How does a nanobody hold on to a helical surface crowded with charges? The target is a four-helix bundle copper-binding protein from Glomeromycetes. The site mixes acidic and basic side chains with a few hydrophobic ones, so a binder must pack against it while finding partners for the polar groups it covers.

Target sequence: MAQTSKSNFEQMKYCMDSSAACLNCAEHASDEGCARTCRINAELASCTAKLMSLNAPQLNTLIDLTIKSSKECAEMCIKHKNDHCQTCAHSCQNLAQSLRQVTE

Starting nanobody: QVQLAETGGGLVQPGGARTLSCAASESISSFEYMGWYRQAPGKPRELVAEISSEGNLMYGDSLKGRFTISRDNAANTVNLQMNNLAPEDTALYYCNAVRFRGTRLSTYWGQGTQVTVSS

Predicted structure:
Amino acid sequence: MAQTSKSNFEQMKYCMDSSAACLNCAEHASDEGCARTCRINAELASCTAKLMSLNAPQLNTLIDLTIKSSKECAEMCIKHKNDHCQTCAHSCQNLAQSLRQVTE
Amino acid sequence: QVQLAETGGGLVQPGGARTLSCAASESISSFEYMGWYRQAPGKPRELVAEISSEGNLMYGDSLKGRFTISRDNAANTVNLQMNNLAPEDTALYYCNAVRFRGTRLSTYWGQGTQVTVSS
Repeated sequence: MAQTSKSNFEQMKYCMDSSAACLNCAEHASDEGCARTCRINAELASCTAKLMSLNAPQLNTLIDLTIKSSKECAEMCIKHKNDHCQTCAHSCQNLAQSLRQVTE
Repeated sequence: QVQLAETGGGLVQPGGARTLSCAASESISSFEYMGWYRQAPGKPRELVAEISSEGNLMYGDSLKGRFTISRDNAANTVNLQMNNLAPEDTALYYCNAVRFRGTRLSTYWGQGTQVTVSS
């Protein structure tokens, strides 16, 4: 499927960036709650990108869930001063903002 | 019908300060997130500051610690203190509120208040 919408491409990039940042943060997190939250968000973000490429009927519900998860992840990660958590926090906030444009 | 009303905009000299206020038609405690976004001409809307119902803070990358968001429960407002303003801070500033009912997202925006920093 080479005909992904131009508007979806930017959101898909944010999804994959956030997924990668969250997995990296989870690998280095000392707080188990933070690591679990990041792993959950990484899965939701990756799934969102895949469903965007499929234009799946479940997409809007998944987007809302992923926005909520990304904001929760950002709030948790921003409290930790290390580079991995800060990068994750900002990528999650950027993803949440990008996805809101789709549902607004 | 949720309504958000911004006040405090206007013309400011470089280096000046200004406080924006957002009044909500419902209790501000009913929203999971409230905050401020801004949009300069020709640019996408960007986060300035956000405060969660639990008091957690998130700031946009470009602010360099010059802005502070706070809740005023007595006035039922969310306020943005802006210090050391520069021409690049010129923008339309929007109040935003976010509510989740389960996983369902509801987003509310004010009409915006213009802040113009001139030299």

Every structure and binding outcome here comes from computation, not experiment. Numbering runs sequentially along each chain rather than following an antibody scheme, and all mutations are in the binder.

## Candidate 1

In CDR3, Phe100 packs against target Lys68, and Leu105 against target Asp64 and Ile67. Do F100V and L105Y help or harm binding?

Prediction: Neither, really, so they are not kept. Val100 has no steady contact, while Tyr105 also reaches target Arg100, Thr103 and Glu104. The pose shifts, and gains and losses may cancel.

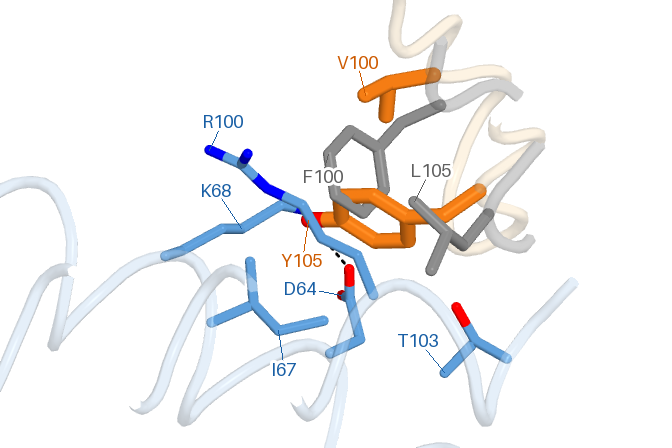
L105Y and F100V near target Asp64, Ile67, Lys68, Arg100 and Thr103, with the old binder laid onto the new pose (old side chains gray, new orange, target blue). Only one of the repeated predictions is pictured each time, with dashes for its possible hydrogen bonds; the description keeps to bonds found in a majority of the models.

## Candidate 2

Asn56 in CDR2 hydrogen-bonds to target Glu75. Is N56R harmful or helpful to the complex?

Prediction: Harmful. No reliable pose emerges. Arginine might seem a match for glutamate, but it may be too long here, or repelled by target Lys79.

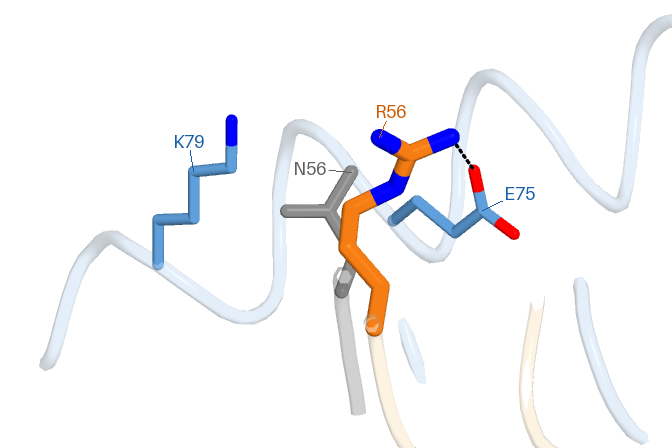
N56R with target Glu75 and Lys79.

## Candidate 3

Ser52 in CDR2 grazes target Glu75, and Asn96 in CDR3 hydrogen-bonds to target Arg100. Would a variant with S52N and N96T bind less well than the best design so far?

Prediction: Yes, less well. Thr96 keeps its bond and Asn52 gains one to Glu75, but binder Asn56 loses its hold there. The two asparagines may compete, though neither mutation is tested alone.

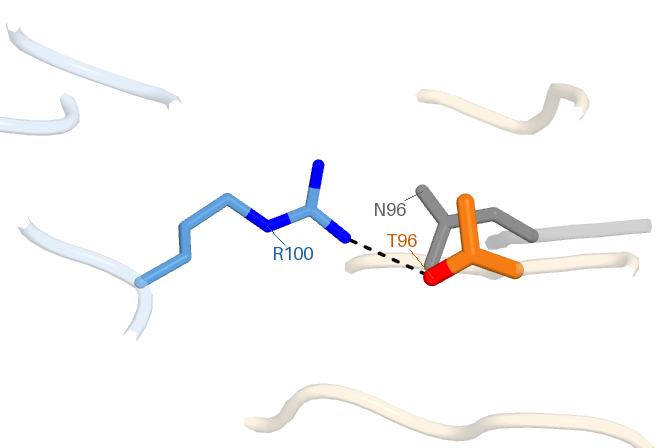
N96T with target Arg100.

## Candidate 4

Glu54 in CDR2 lies near the like charge of target Glu75, and the binder's Thr103 packs against target Leu65. Do E54R and T103V help or harm binding?

Prediction: They help, and both are carried forward. Arg54 forms a salt bridge with Glu75, which binder Ser52 now hydrogen-bonds to as well. Val103 keeps the Leu65 contact. Turning repulsion into attraction is a plausible reason, but the more hydrophobic valine may contribute too.

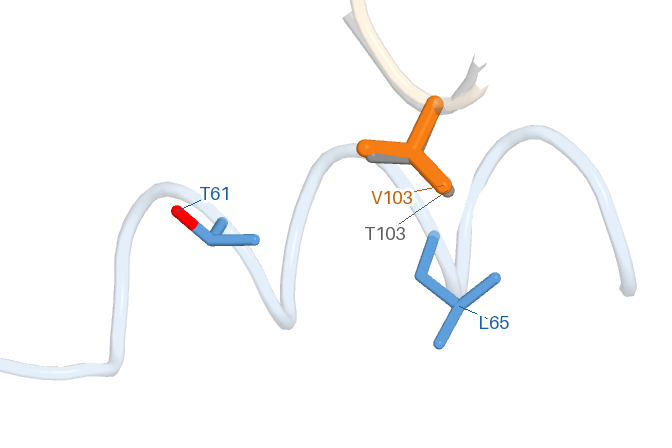
T103V with target Thr61 and Leu65.

## Candidate 5

Tyr33 in CDR1 packs against target Lys71 and hydrogen-bonds to target Glu75, the partner of binder Arg54. Are Y33Q and R54E harmful or helpful?

Prediction: Very harmful, leaving no trustworthy pose. Removing the ring while restoring the charge repulsion probably undermines the grip around Glu75.

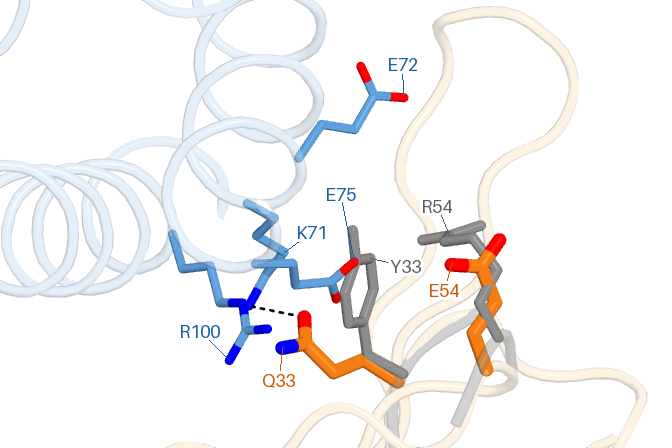
Y33Q and R54E with target Lys71, Glu72, Glu75 and Arg100.

## Candidate 6

The binder's Tyr33 and Ser52 both hydrogen-bond to target Glu75. Would Y33H with S52E bind less well than the best design so far?

Prediction: Yes, far less well, and the placement is uncertain. Histidine may lack tyrosine's reach, while Glu52 would put one carboxylate beside another.

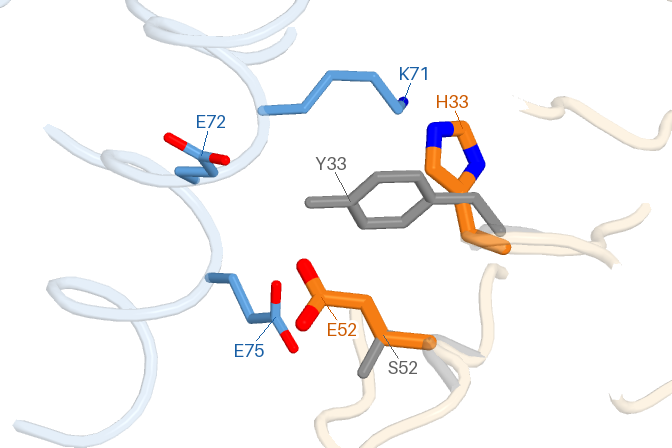
Y33H and S52E laid onto the earlier pose, with target Lys71, Glu72 and Glu75.

## Candidate 7

Leu57 in CDR2 only brushes target Ile78. Does L57D help or harm binding?

Prediction: Neither, and it is set aside. Asp57 is equally peripheral, which probably explains the tolerance, although binder Tyr37 loses a hydrogen bond to target Gln93.

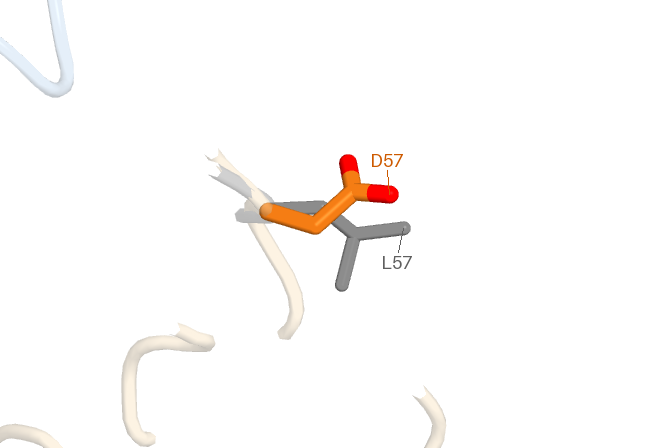
L57D, with no target residue close enough to draw.

## Candidate 8

The hydroxyl of binder Ser52 can donate a hydrogen bond to target Glu75. Is S52D harmful or helpful?

Prediction: Very harmful, with no dependable pose. This mutation stands alone, and the likely cause is that a donor becomes a negative charge facing the glutamate.

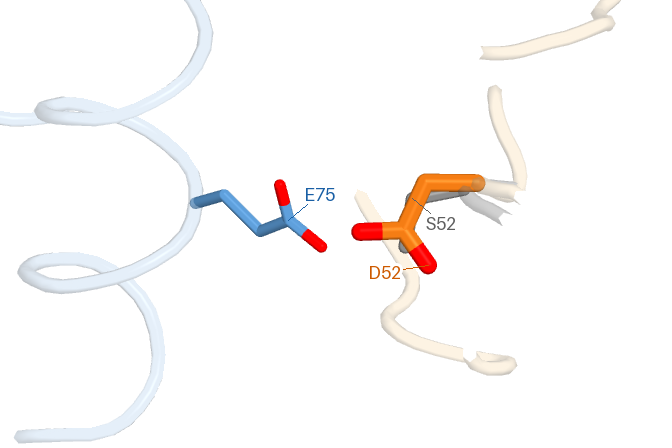
S52D laid onto the earlier pose, with target Glu75.

## Candidate 9

Binder Ser52 bonds to target Glu75, and binder Val103 rests on target Leu65. Would S52T with V103I bind less well than the best design so far?

Prediction: Yes, far less well. Thr52 keeps the bond, but binder Tyr33 loses its own to Glu75, and Ile103 only skims the target. Either added carbon could be disturbing a close fit.

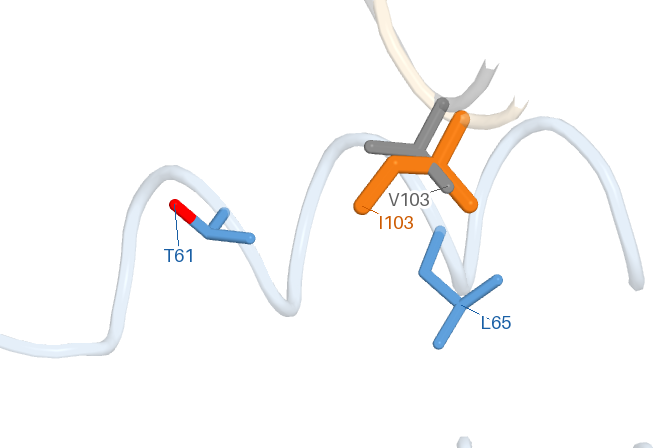
V103I with target Thr61 and Leu65.

## Candidate 10

In CDR2, Ser52 bonds to target Glu75, while Tyr59 hardly meets target His90. Do S52R and Y59L help or harm binding?

Prediction: They harm it greatly, even though Arg52 forms a salt bridge with Glu75. Leu59 makes only glancing contacts, and the framework's Tyr37 loses target Gln93 and Gln97. Accommodating the long arginine may cost more than the bridge repays.

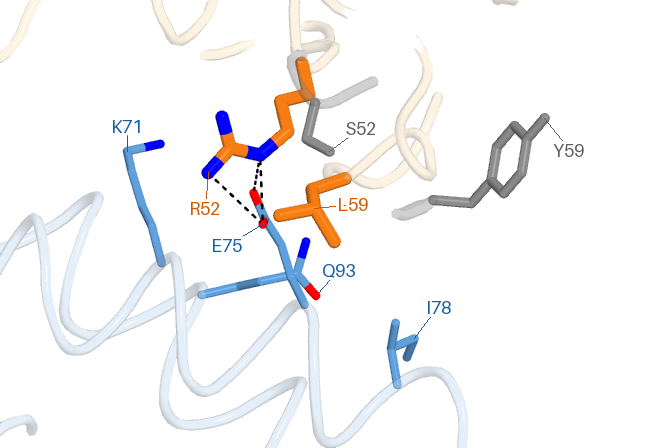
S52R and Y59L with target Lys71, Glu75, Ile78 and Gln93.

## Candidate 11

Binder Phe100 now lies across target Ile67 and Lys68. Is F100I harmful or helpful?

Prediction: Harmful. Ile100 retains only Lys68, suggesting that the broad ring is needed to span both. Tyr105 may have offset a similar loss in candidate 1.

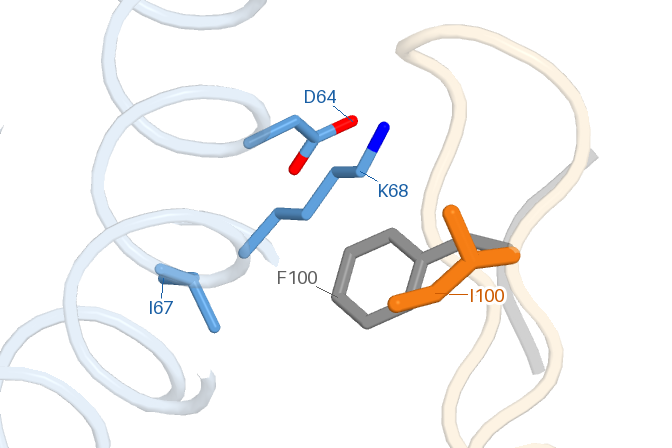
F100I with target Asp64, Ile67 and Lys68.

## Candidate 12

Binder Asn56 bonds to target Glu75 and touches target Lys79, while Thr107 in CDR3 packs against target Glu104. Would N56V with T107Q bind less well than the best design so far?

Prediction: No, it would bind better, and both are kept. Val56 packs against Glu75 without a hydrogen bond. Gln107 bonds to target Arg100, including its backbone, and target Thr103, while binder Arg45 gains a salt bridge to Glu104. Glutamine's longer reach may matter, but the pair shares the credit.

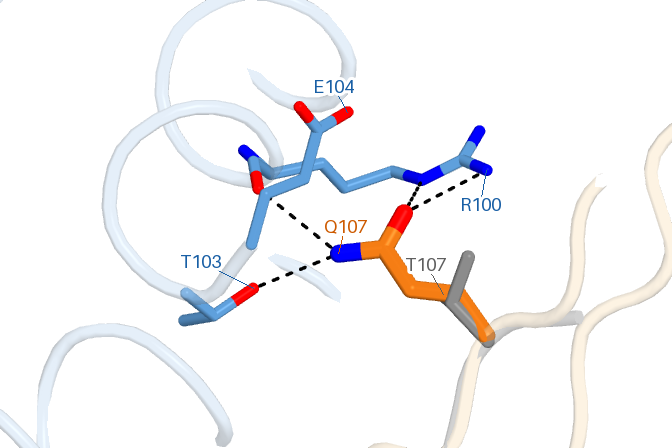
T107Q with target Arg100, Thr103 and Glu104.

## Candidate 13

Binder Ser52 still bonds to target Glu75, and binder Phe100 covers target Ile67 and Lys68. Do S52A and F100L help or harm binding?

Prediction: They harm it severely. Ala52 cannot make the bond, and Leu100, like isoleucine before it, misses Ile67. Both losses probably count.

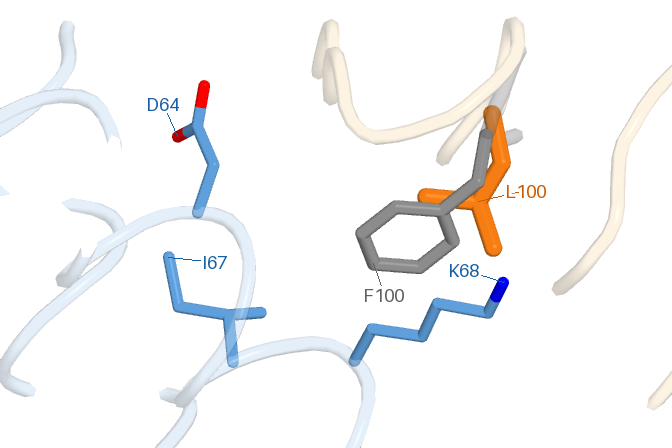
F100L with target Asp64, Ile67 and Lys68.

## Candidate 14

Binder Val56 packs against target Glu75, and binder Leu105 against target Asp64 and Ile67. Are V56W and L105F harmful or helpful?

Prediction: Very harmful. Yet both rings add contacts, Trp56 with target Lys79 and Phe105 with target Arg100 and Thr103, so the contacts do not explain the result. Since tyrosine at 105 was tolerated in candidate 1, bulk at 56 is a suspect.

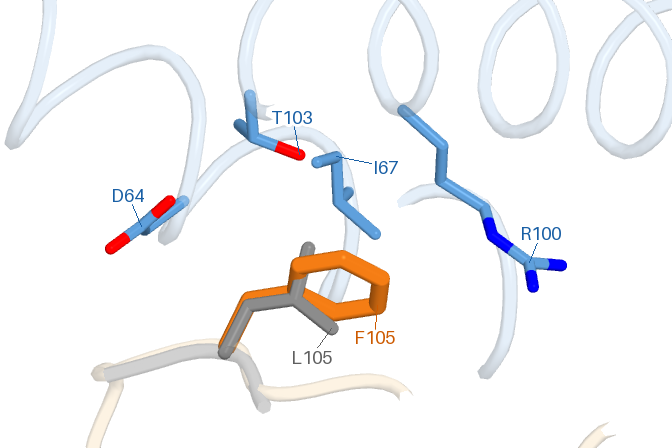
L105F with target Asp64, Ile67, Arg100 and Thr103.

## Candidate 15

In CDR2, Glu50 forms a salt bridge with target Lys71, and Arg54 another with target Glu75. Would E50D with R54Y bind less well than the best design so far?

Prediction: Yes, far less well, with no convincing pose. Aspartate may fall short of the lysine and tyrosine is uncharged, so both bridges are at risk.

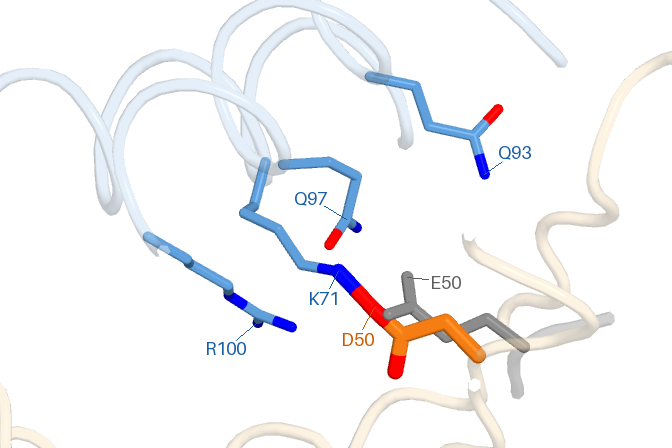
E50D with target Lys71, Gln93, Gln97 and Arg100.

## Candidate 16

Val98 in CDR3 scarcely reaches target Arg100. Does V98L help or harm binding?

Prediction: It helps, and is carried forward. Leu98 packs against Arg100, probably because its extra length closes a gap beside the arginine's hydrocarbon stem. Binder Met58 and Asp61 also gain packing against target His90, though binder Arg45 loses its salt bridge.

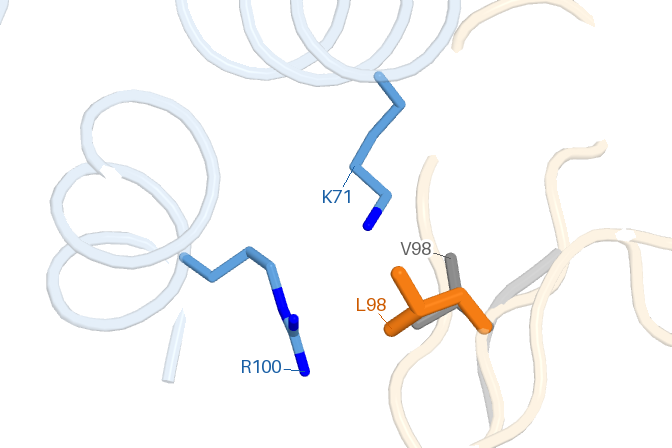
V98L with target Lys71 and Arg100.

## Candidate 17

Binder Tyr59 grazes target His90, and binder Leu98 packs against target Arg100. Are Y59F and L98A harmful or helpful?

Prediction: Harmful. Phe59 has no stable contact, Ala98 hardly reaches Arg100, and binder Tyr33 and Tyr37 lose hydrogen bonds. This fits a need for length at 98, although Y59F may contribute.

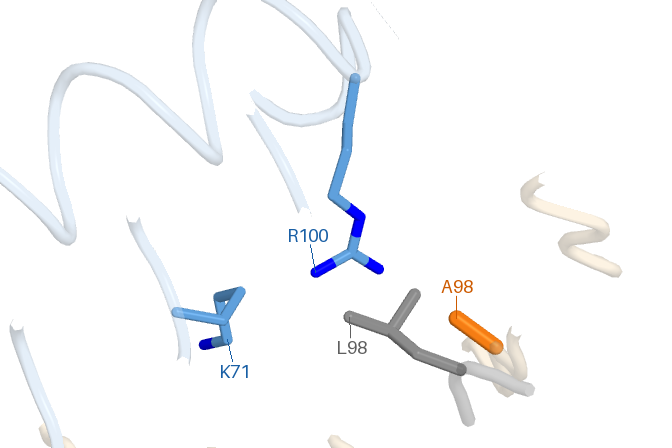
L98A with target Lys71 and Arg100.

## What the target wants

Candidate 16 is the best design overall, carrying E54R, N56V, V98L, T103V and T107Q. It is predicted to bind far better than the starting nanobody, with a confidently modelled interface.

Final sequence: QVQLAETGGGLVQPGGARTLSCAASESISSFEYMGWYRQAPGKPRELVAEISSRGVLMYGDSLKGRFTISRDNAANTVNLQMNNLAPEDTALYYCNALRFRGVRLSQYWGQGTQVTVSS

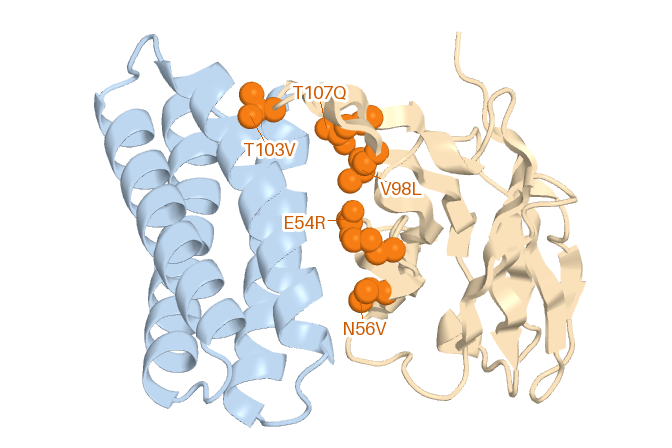
The final complex, with the target pale blue, the binder pale orange and side chains that differ from the start as orange spheres.

Around target Glu75, the predictions favor hydrogen bonds from binder Tyr33 and Ser52, a positive charge at 54 and a compact residue at 56, with binder Glu50 pairing with target Lys71. Target Arg100 is best served by leucine packing from 98 and hydrogen bonds from binder Tyr37, Asn96 and Gln107. Binder Phe100, Val103 and Leu105 cover the target patch of Leu65, Ile67 and Lys68, while binder Met58 packs against target Ile78 and His90.

The predictions disfavor acids at 52 or 54, large residues at 56 and loss of the ring at 100. Every candidate replacing Ser52 does worse, though only aspartate is tested alone. Extra contacts, even salt bridges, do not ensure better predicted binding.